The target is a LexA repressor DNA-binding domain-containing protein from an unclassified Acidovorax.

Target sequence: MKTRKQRPLTSRQQQVLAFMREFFLDNDQIPPIHAIQEKFEFASINAATSHVMALARKGFIEKNLVGKWKFARGQKEGAC

Starting antibody Fv, numbered sequentially along each chain: VH: QVQLVQSGAELKKPGASVKLSCKASGYDFEDYAFSWVKQATGQGLEWIGEIFAYMGITYYNEKFKGRATLTADKSTSTAYMELRSLRSEDSAVYFCARLDPESDVYIWGTGTTVTVSS VL: DIQMTQSPSSLSASVGDRVTITCKASDHIKGYLAWYQQKPGQAPRLLISGATKLETGVPSRFSGSGTGKDYTLTISSLQPEDFATYYCQQLYSLPLTFGGGTKVEIK

Backbone model:
């Protein structure tokens, strides 16, 4: 019954995940998408969103009950 | 790099629906986003919406919400846009554009002409 | 929604002229702006991303500038192949929005 879809993150995806974790430690919140967009200088809001979607696909984050991103519980295998 | 291949021209009557396709090749489809953009003859560009292909998550321009539906099929690497309840003002070229994950800019398809005439 | 007001809507110019096209955003877009060139029957071609970054293969006579709400595309010495329609696009927030376009015609 254990999840097993933890795949290696790309270097850029690892950096986004690390920023999200640091932001959370500093602010008690997942960063808003514009913070990610600006931190990594993505060319568009959709480029930032695409990287966040990749983290969700690989099981590192998920939506909470109010539709906001949170870190996935119990899933630390495959993290850099 | 291989361009996006869009479906052929469509001639429709008012009230009909059209489903346009945009096939990506040479790329991993799963982590990409696709924009759809309308350009009526002699007019500017108007963003219809975005689909993030793996999750199937969509964002729509409110002007098109309720009439446009964006979908994606990862087994065929194809994004789709369906436009319902067609009107003469829907006559346009419709572009798909794929967000390139390495450059983070859009790569545009060649467009599909839709003509709606009574 | 962030509206983009592009001016002029058209202009006539000669080969060798300096051409300036402006876009004004209805709210701050923090440099998240692209410039496109489009010729009849073709898809838009990306010239500049991030307001100032010249894309690979785009001639150096093209440049972009601006901050906040006000952005400019400059063609320093117009060439015959530059007669086209130009569009700006903001990519800061959804919905993504385009300027109305500027048609550059031969005088």
């Amino acid at each position: 019954m254990k999840t097993r879809k933890q795949r290696p993150l790309t270097s850029r995806q690892q950096q986004v995940l690390a920023f999200m974790r640091e932001f959370f430690l500093d602010n008690d919140q997942i960063p808003p998408i514009h913070a990610i967009q600006e931190k990594f200088e993505f060319a568009s809001i959709n480029a930032a969103t695409s990287h966040v979607m990749a983290l969700a696909r690989k099981g590192f984050i998920e939506k909470n009950l109010v539709g906001k991103w949170k870190f996935a519980r119990g899933q630390k295998e495959g993290a850099c | 790099q291989v361009q996006l291949v869009q479906s052929g021209a469509e001639l429709k009557k008012p009230g009909a629906s059209v489903k346009l396709s945009c096939k990506a090749s040479g790329y991993d489809f799963e982590d990409y986003a696709f924009s759809w953009v309308k350009q009526a003859t002699g007019q500017g560009l108007e963003w219809i919406g975005e689909i993030f292909a793996y999750m199937g998550i969509t964002y729509y321009n409110e002007k098109f919400k309720g009439r446009a539906t964006l979908t994606a099929d990862k087994s065929t690497s194809t994004a789709y846009m369906e436009l319902r309840s067609l009107r003469s003002e829907d006559s346009a070229v419709y572009f798909c554009a794929r967000l390139d994950p390495e450059s983070d800019v859009y790569i545009w398809g060649t467009g599909t002409t839709v003509t709606v005439s009574s | 929604d962030i509206q983009m007001t592009q001016s002029p809507s058209s202009l006539s110019a000669s080969v060798g002229d300096r051409v300036t096209i402006t876009c004004k955003a209805s709210d701050h877009i923090k440099g998240y702006l692209a410039w496109y060139q489009q010729k009849p029957g073709q898809a838009p071609r990306l010239l500049i991303s991030g307001a100032t970054k010249l894309e690979t293969g785009v001639p150096s006579r093209f440049s972009g500038s601006g901050t906040g709400k006000d952005y400019t595309l400059t063609i320093s010495s117009l060439q015959p192949e530059d007669f086209a329609t130009y569009y700006c696009q903001q990519l800061y927030s959804l919905p993504l929005t385009f300027g109305g376009g500027t048609k550059v015609e031969i005088k």

All structures and outcomes here are computed predictions, and none has been confirmed by experiment.

## Design 1

In the starting design, the first baseline, heavy L99 rests against target N46 and A47, while heavy D104 forms a salt bridge with target R12 and touches F42 and A47. What does heavy L99V + D104V do?

Result: A large predicted loss, so the baseline stays. The antibody can no longer be placed reliably on the target. Shortening the leucine or removing the charge could each be responsible.

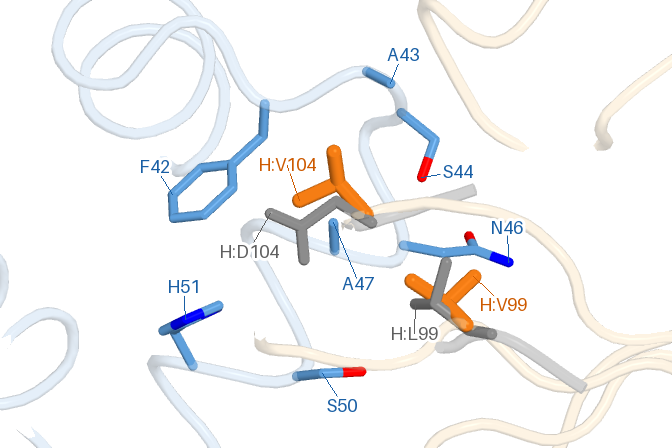
Heavy L99V + D104V near target F42, N46 and A47, with old side chains gray, new ones orange and target residues blue. Here and below, any dashes link polar atoms that lie close in one sampled model; the description keeps to bonds found in a majority of the models.

## Design 2

Heavy E50 hydrogen-bonds to target N46, and heavy D104 pairs with target R12. How does heavy E50T + D104V fare?

Result: The predicted loss is again large, and the pair is dropped. No dependable binding arrangement emerges. Heavy D104V, common to both designs, is the natural suspect, though it is not tested alone.

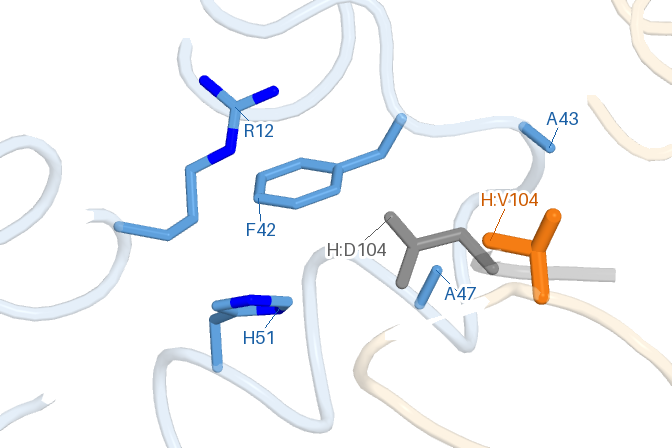
Heavy D104V near target R12, F42 and A47.

## Design 3

Heavy Y54 lies against target R57. What follows from heavy Y54E?

Result: The prediction is essentially unchanged, and tyrosine stays. Glutamate also lies against R57 but forms no salt bridge, so it may simply replace one contact with a comparable one.

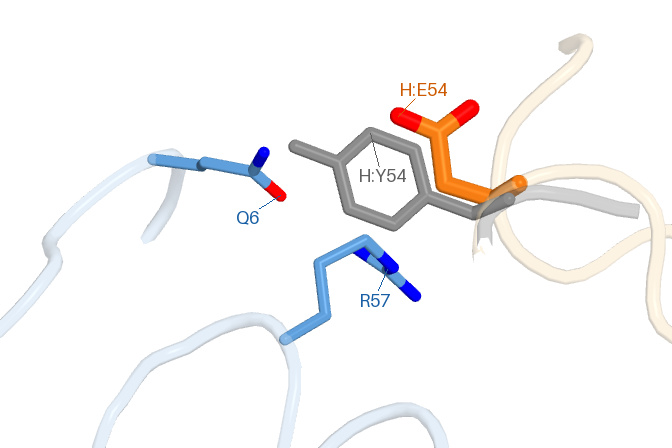
Heavy Y54E with target Q6 and R57.

## Design 4

Light L94 makes a hydrophobic contact with target I45. What is the effect of light L94N?

Result: A predicted gain makes this the new baseline. Asparagine hydrogen-bonds to target N46, whose amide plausibly suits another amide that can both donate and accept. Elsewhere, heavy Y54 reaches target A56, while heavy E50 loses its bond to N46 and heavy M55 leaves target M53.

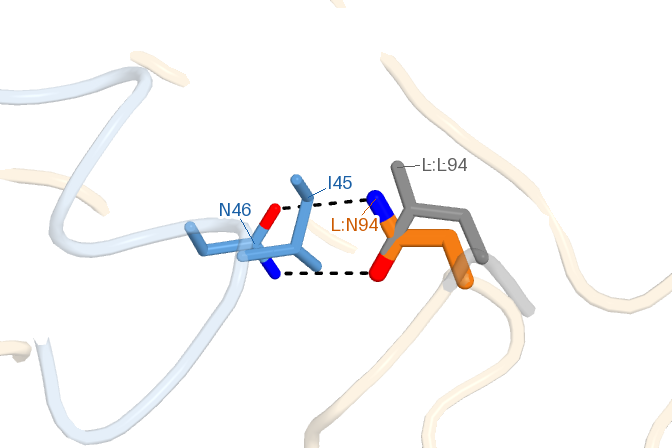
Light L94N beside target I45 and N46.

## Design 5

Heavy I57 sits against target M53. Does heavy I57L matter?

Result: No appreciable change is predicted, and the baseline stands. Leucine keeps the M53 contact, suggesting that either hydrophobic shape fits.

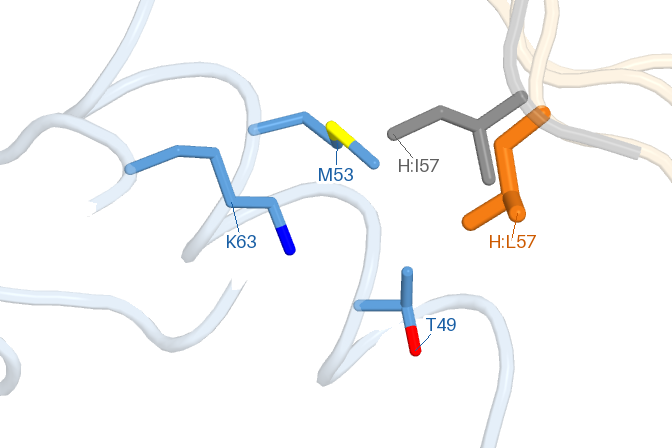
Heavy I57L with target T49, M53 and K63.

## Design 6

Light Y92 leans on target H34, bonds to it through the backbone, and hydrogen-bonds to target E38. Light L96 only grazes target I45 and N46. What happens with light Y92L + L96D?

Result: The pair brings a large predicted loss and is discarded. Light D96 hydrogen-bonds to N46, but light L92 merely brushes target Q37 and I45. The antibody shifts, separating light Y32 from target F42 and A43 and breaking the backbone bond from light L91 to Q37. Burying a charge may cost more than the new bond returns, although this design cannot separate the two changes.

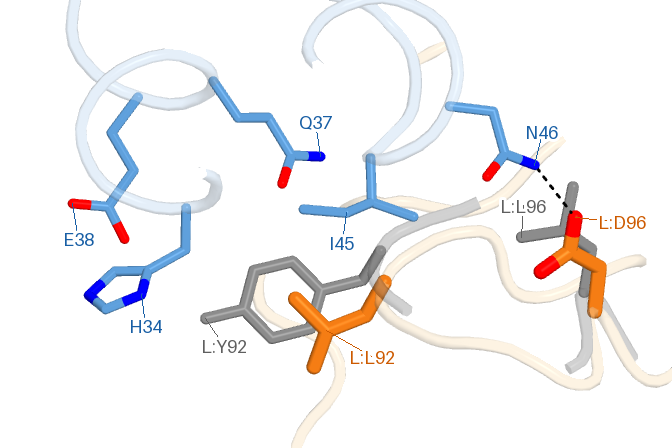
Light Y92L + L96D with target H34, Q37, E38, I45 and N46.

## Design 7

Light Y92F removes the hydroxyl from the tyrosine that contacts target H34 and E38. How does the prediction respond?

Result: It stays about level, and tyrosine is retained. Phenylalanine still leans on H34 without the hydrogen bonds, so those appear to contribute little.

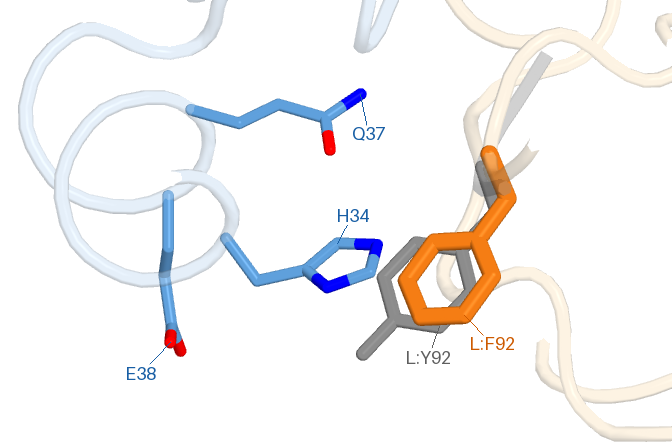
Light Y92F near target H34, Q37 and E38.

## Design 8

Light N94 hydrogen-bonds to target N46. How does light N94E compare?

Result: This is a predicted loss, so asparagine stays. Glutamate loses the bond and scarcely meets target I45 and N46, while light Y32 loses contact with target A43. A longer, charged side chain that cannot donate a hydrogen bond probably fits this spot less well.

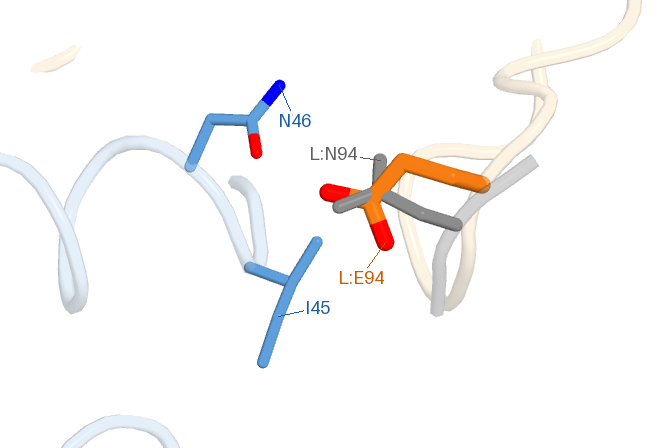
Light N94E beside target I45 and N46.

## Design 9

Light G50, in CDR-L2, has no consistent contact with the target. What comes of light G50N?

Result: The change gives a predicted gain and joins the baseline. Asparagine hydrogen-bonds to the backbone of target E41 and takes over the target A43 contact from light Y32. It likely helps by reaching a target loop across a gap that glycine leaves open.

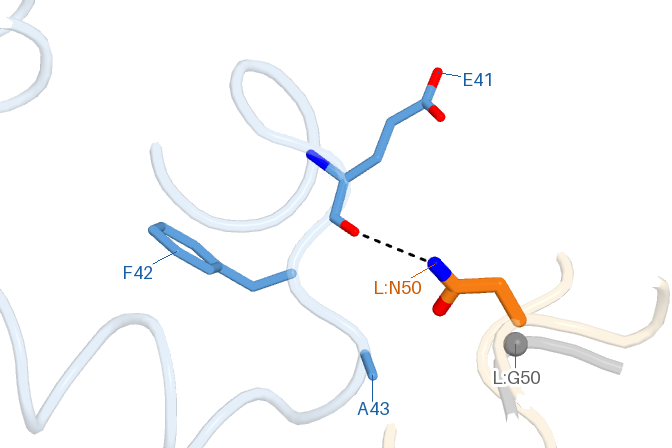
Light G50N with target E41, F42 and A43.

## Design 10

Heavy Y54 now covers target M53, A56 and R57. What does heavy Y54E do on this baseline?

Result: Once more, neither gain nor loss is predicted, and tyrosine stays. Glutamate forms salt bridges with target R4 and R57, heavy E30 moves from R57 to pair with target K58, and heavy M55 regains M53. However, heavy D31 loses its bridge to R57, so the rearranged contacts may roughly cancel.

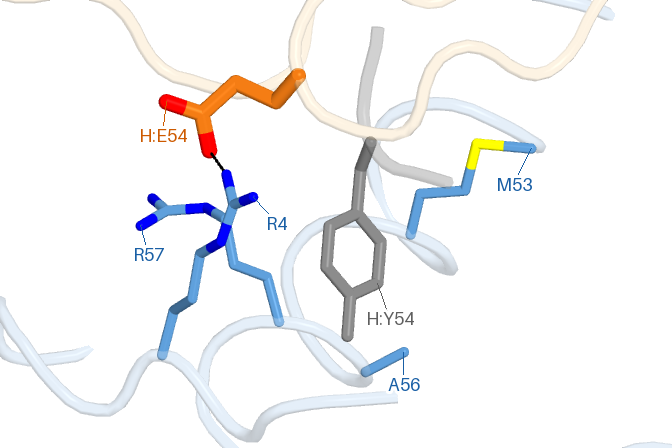
Heavy Y54E with target R4, M53, A56 and R57.

## Design 11

Heavy F52 lies along a target helix, across N46, T49, S50 and M53. What is the outcome of heavy F52S?

Result: A large predicted loss leaves the baseline in place. Serine makes only a glancing contact with M53. Heavy D28, Y54 and L99 lose contacts with target R7, A56 and N46, respectively, although heavy E50 regains its N46 bond and heavy M55 returns to M53. The ring probably supplies a broad surface that also steadies its neighbours.

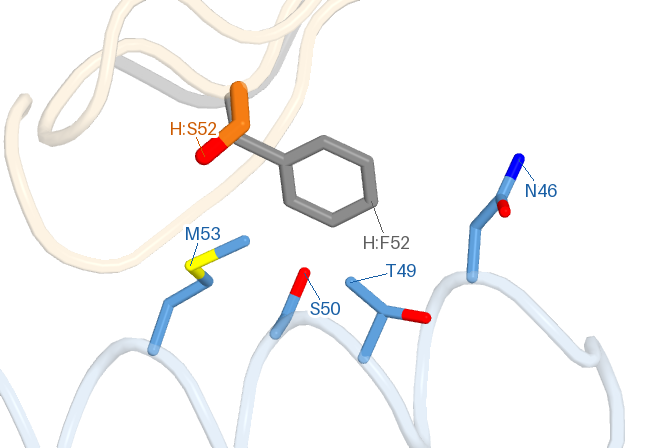
Heavy F52S with target N46, T49, S50 and M53.

## Design 12

Heavy A33 makes no lasting target contact, whereas light Y32 touches target Q37, E38, E41 and F42. How does heavy A33S + light Y32K fare?

Result: Together they yield a predicted gain, and both enter the baseline. Light K32 keeps the Q37 contact and hydrogen-bonds to the F42 backbone, while heavy S33 skims target N46 and S50. In CDR-H3, heavy P101 meets S50 and heavy E102 bonds to target T10, though heavy D104 leaves target A47. Lysine may suit the acidic surroundings of E38 and E41, but the credit belongs to the pair.

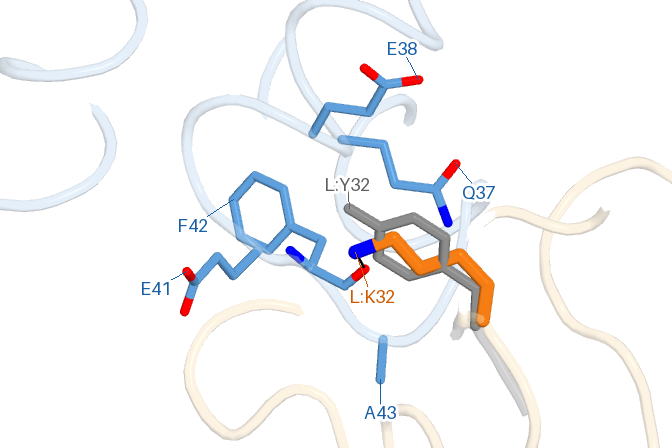
Light Y32K near target Q37, E38, E41 and F42.

## Design 13

Heavy F52 contacts target N46, T49 and S50. Light L91 touches target S44 and uses its backbone to bond with target Q37 and I45. What does heavy F52Y + light L91N do?

Result: A loss is predicted, and neither change is kept. Light N91 preserves the leucine's contacts. Heavy Y52 bonds to N46 and trades S50 for target M53, and heavy E50 also bonds to N46. These contacts do not explain the loss or show which change causes it.

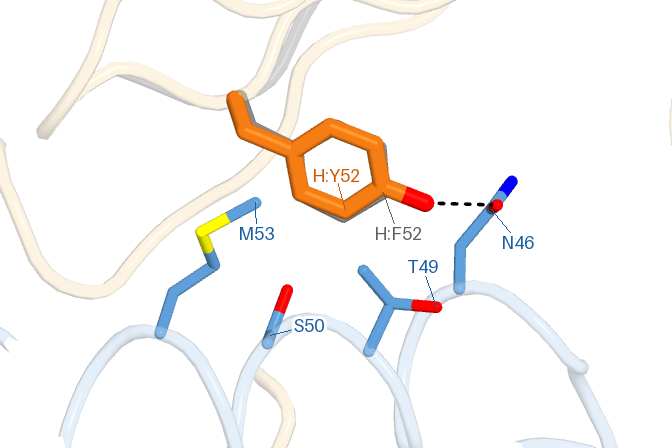
Heavy F52Y with target N46, T49, S50 and M53.

## Design 14

Heavy Y54 rests on target M53, A56 and R57, while light N50 bonds to the target E41 backbone and touches A43. What follows from heavy Y54F + light N50G?

Result: The prediction hardly moves, and the baseline is kept. Phenylalanine preserves the tyrosine's contacts, while glycine loses the bond and only brushes A43. Light N50 may matter less now that light K32 holds the same loop, or heavy Y54F may offset its removal.

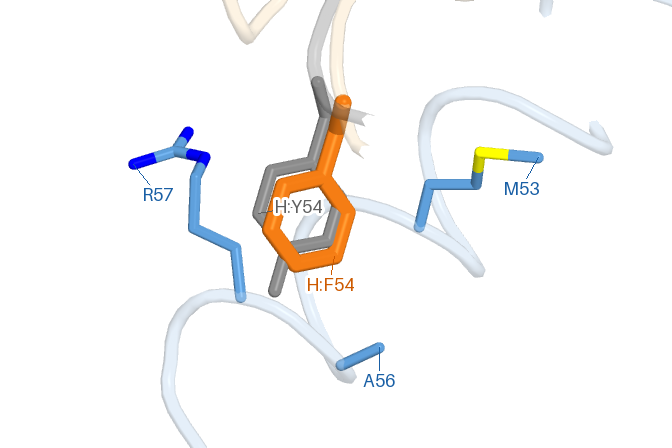
Heavy Y54F beside target M53, A56 and R57.

## Design 15

Heavy D28 forms a salt bridge with target R7, and light Y92 touches target H34 and bonds to it through the backbone. How does heavy D28Q + light Y92T compare?

Result: It is predicted to be about even with the baseline, which stays. Glutamine has no stable target contact, and threonine only grazes target Q37 and I45. Both original contacts seem dispensable, which also points suspicion toward light L96D in design 6.

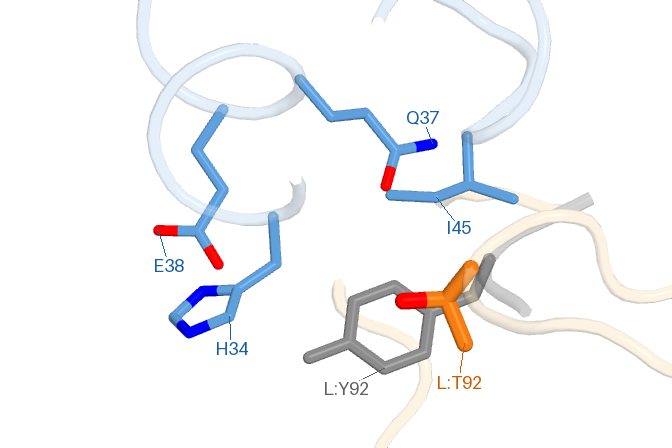
Light Y92T near target H34, Q37, E38 and I45.

## What the target wants

The best is design 12, which carries heavy A33S and light Y32K + G50N + L94N. It shows a large predicted gain over the start, with a confidently modelled interface.

Final sequence: VH: QVQLVQSGAELKKPGASVKLSCKASGYDFEDYSFSWVKQATGQGLEWIGEIFAYMGITYYNEKFKGRATLTADKSTSTAYMELRSLRSEDSAVYFCARLDPESDVYIWGTGTTVTVSS VL: DIQMTQSPSSLSASVGDRVTITCKASDHIKGKLAWYQQKPGQAPRLLISNATKLETGVPSRFSGSGTGKDYTLTISSLQPEDFATYYCQQLYSNPLTFGGGTKVEIK

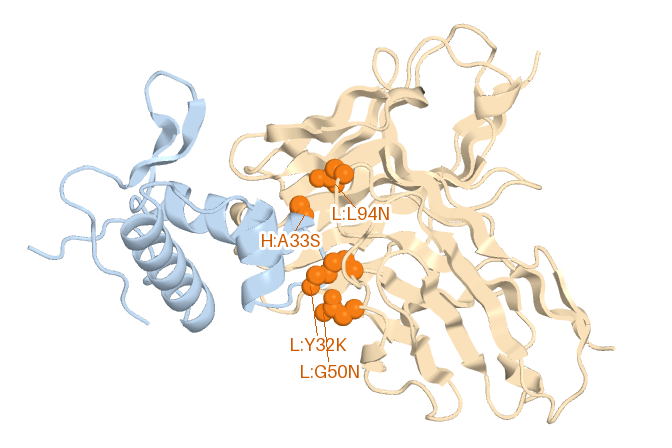
The final complex, with the target pale blue, the binder pale orange and side chains that differ from the start as orange spheres.

The predictions favor a binder centred on the target helix around N46 and the loop before it. Heavy 52 does best with phenylalanine spread along the helix, and light 94 with asparagine bonding to N46. Heavy E50, L99 and D104 are worth preserving, although they change only in pairs. In the final model, heavy D104 bonds to the backbone of target A43 and S44.

That loop's backbone also appears to welcome hydrogen-bond donors: lysine at light 32, introduced with serine at heavy 33, and asparagine at light 50, which may be partly redundant beside the lysine.

There is more freedom elsewhere. Heavy 54 tolerates an aromatic ring or glutamate, heavy 57 accepts isoleucine or leucine, and neither the charge at heavy 28 nor the ring at light 92 seems essential.

The predictions disfavor serine at heavy 52 and glutamate at light 94. On the weaker evidence of paired changes, they also argue against valine at heavy 104, aspartate at light 96, and heavy F52Y + light L91N. An extra hydrogen bond or salt bridge does not by itself ensure stronger predicted binding.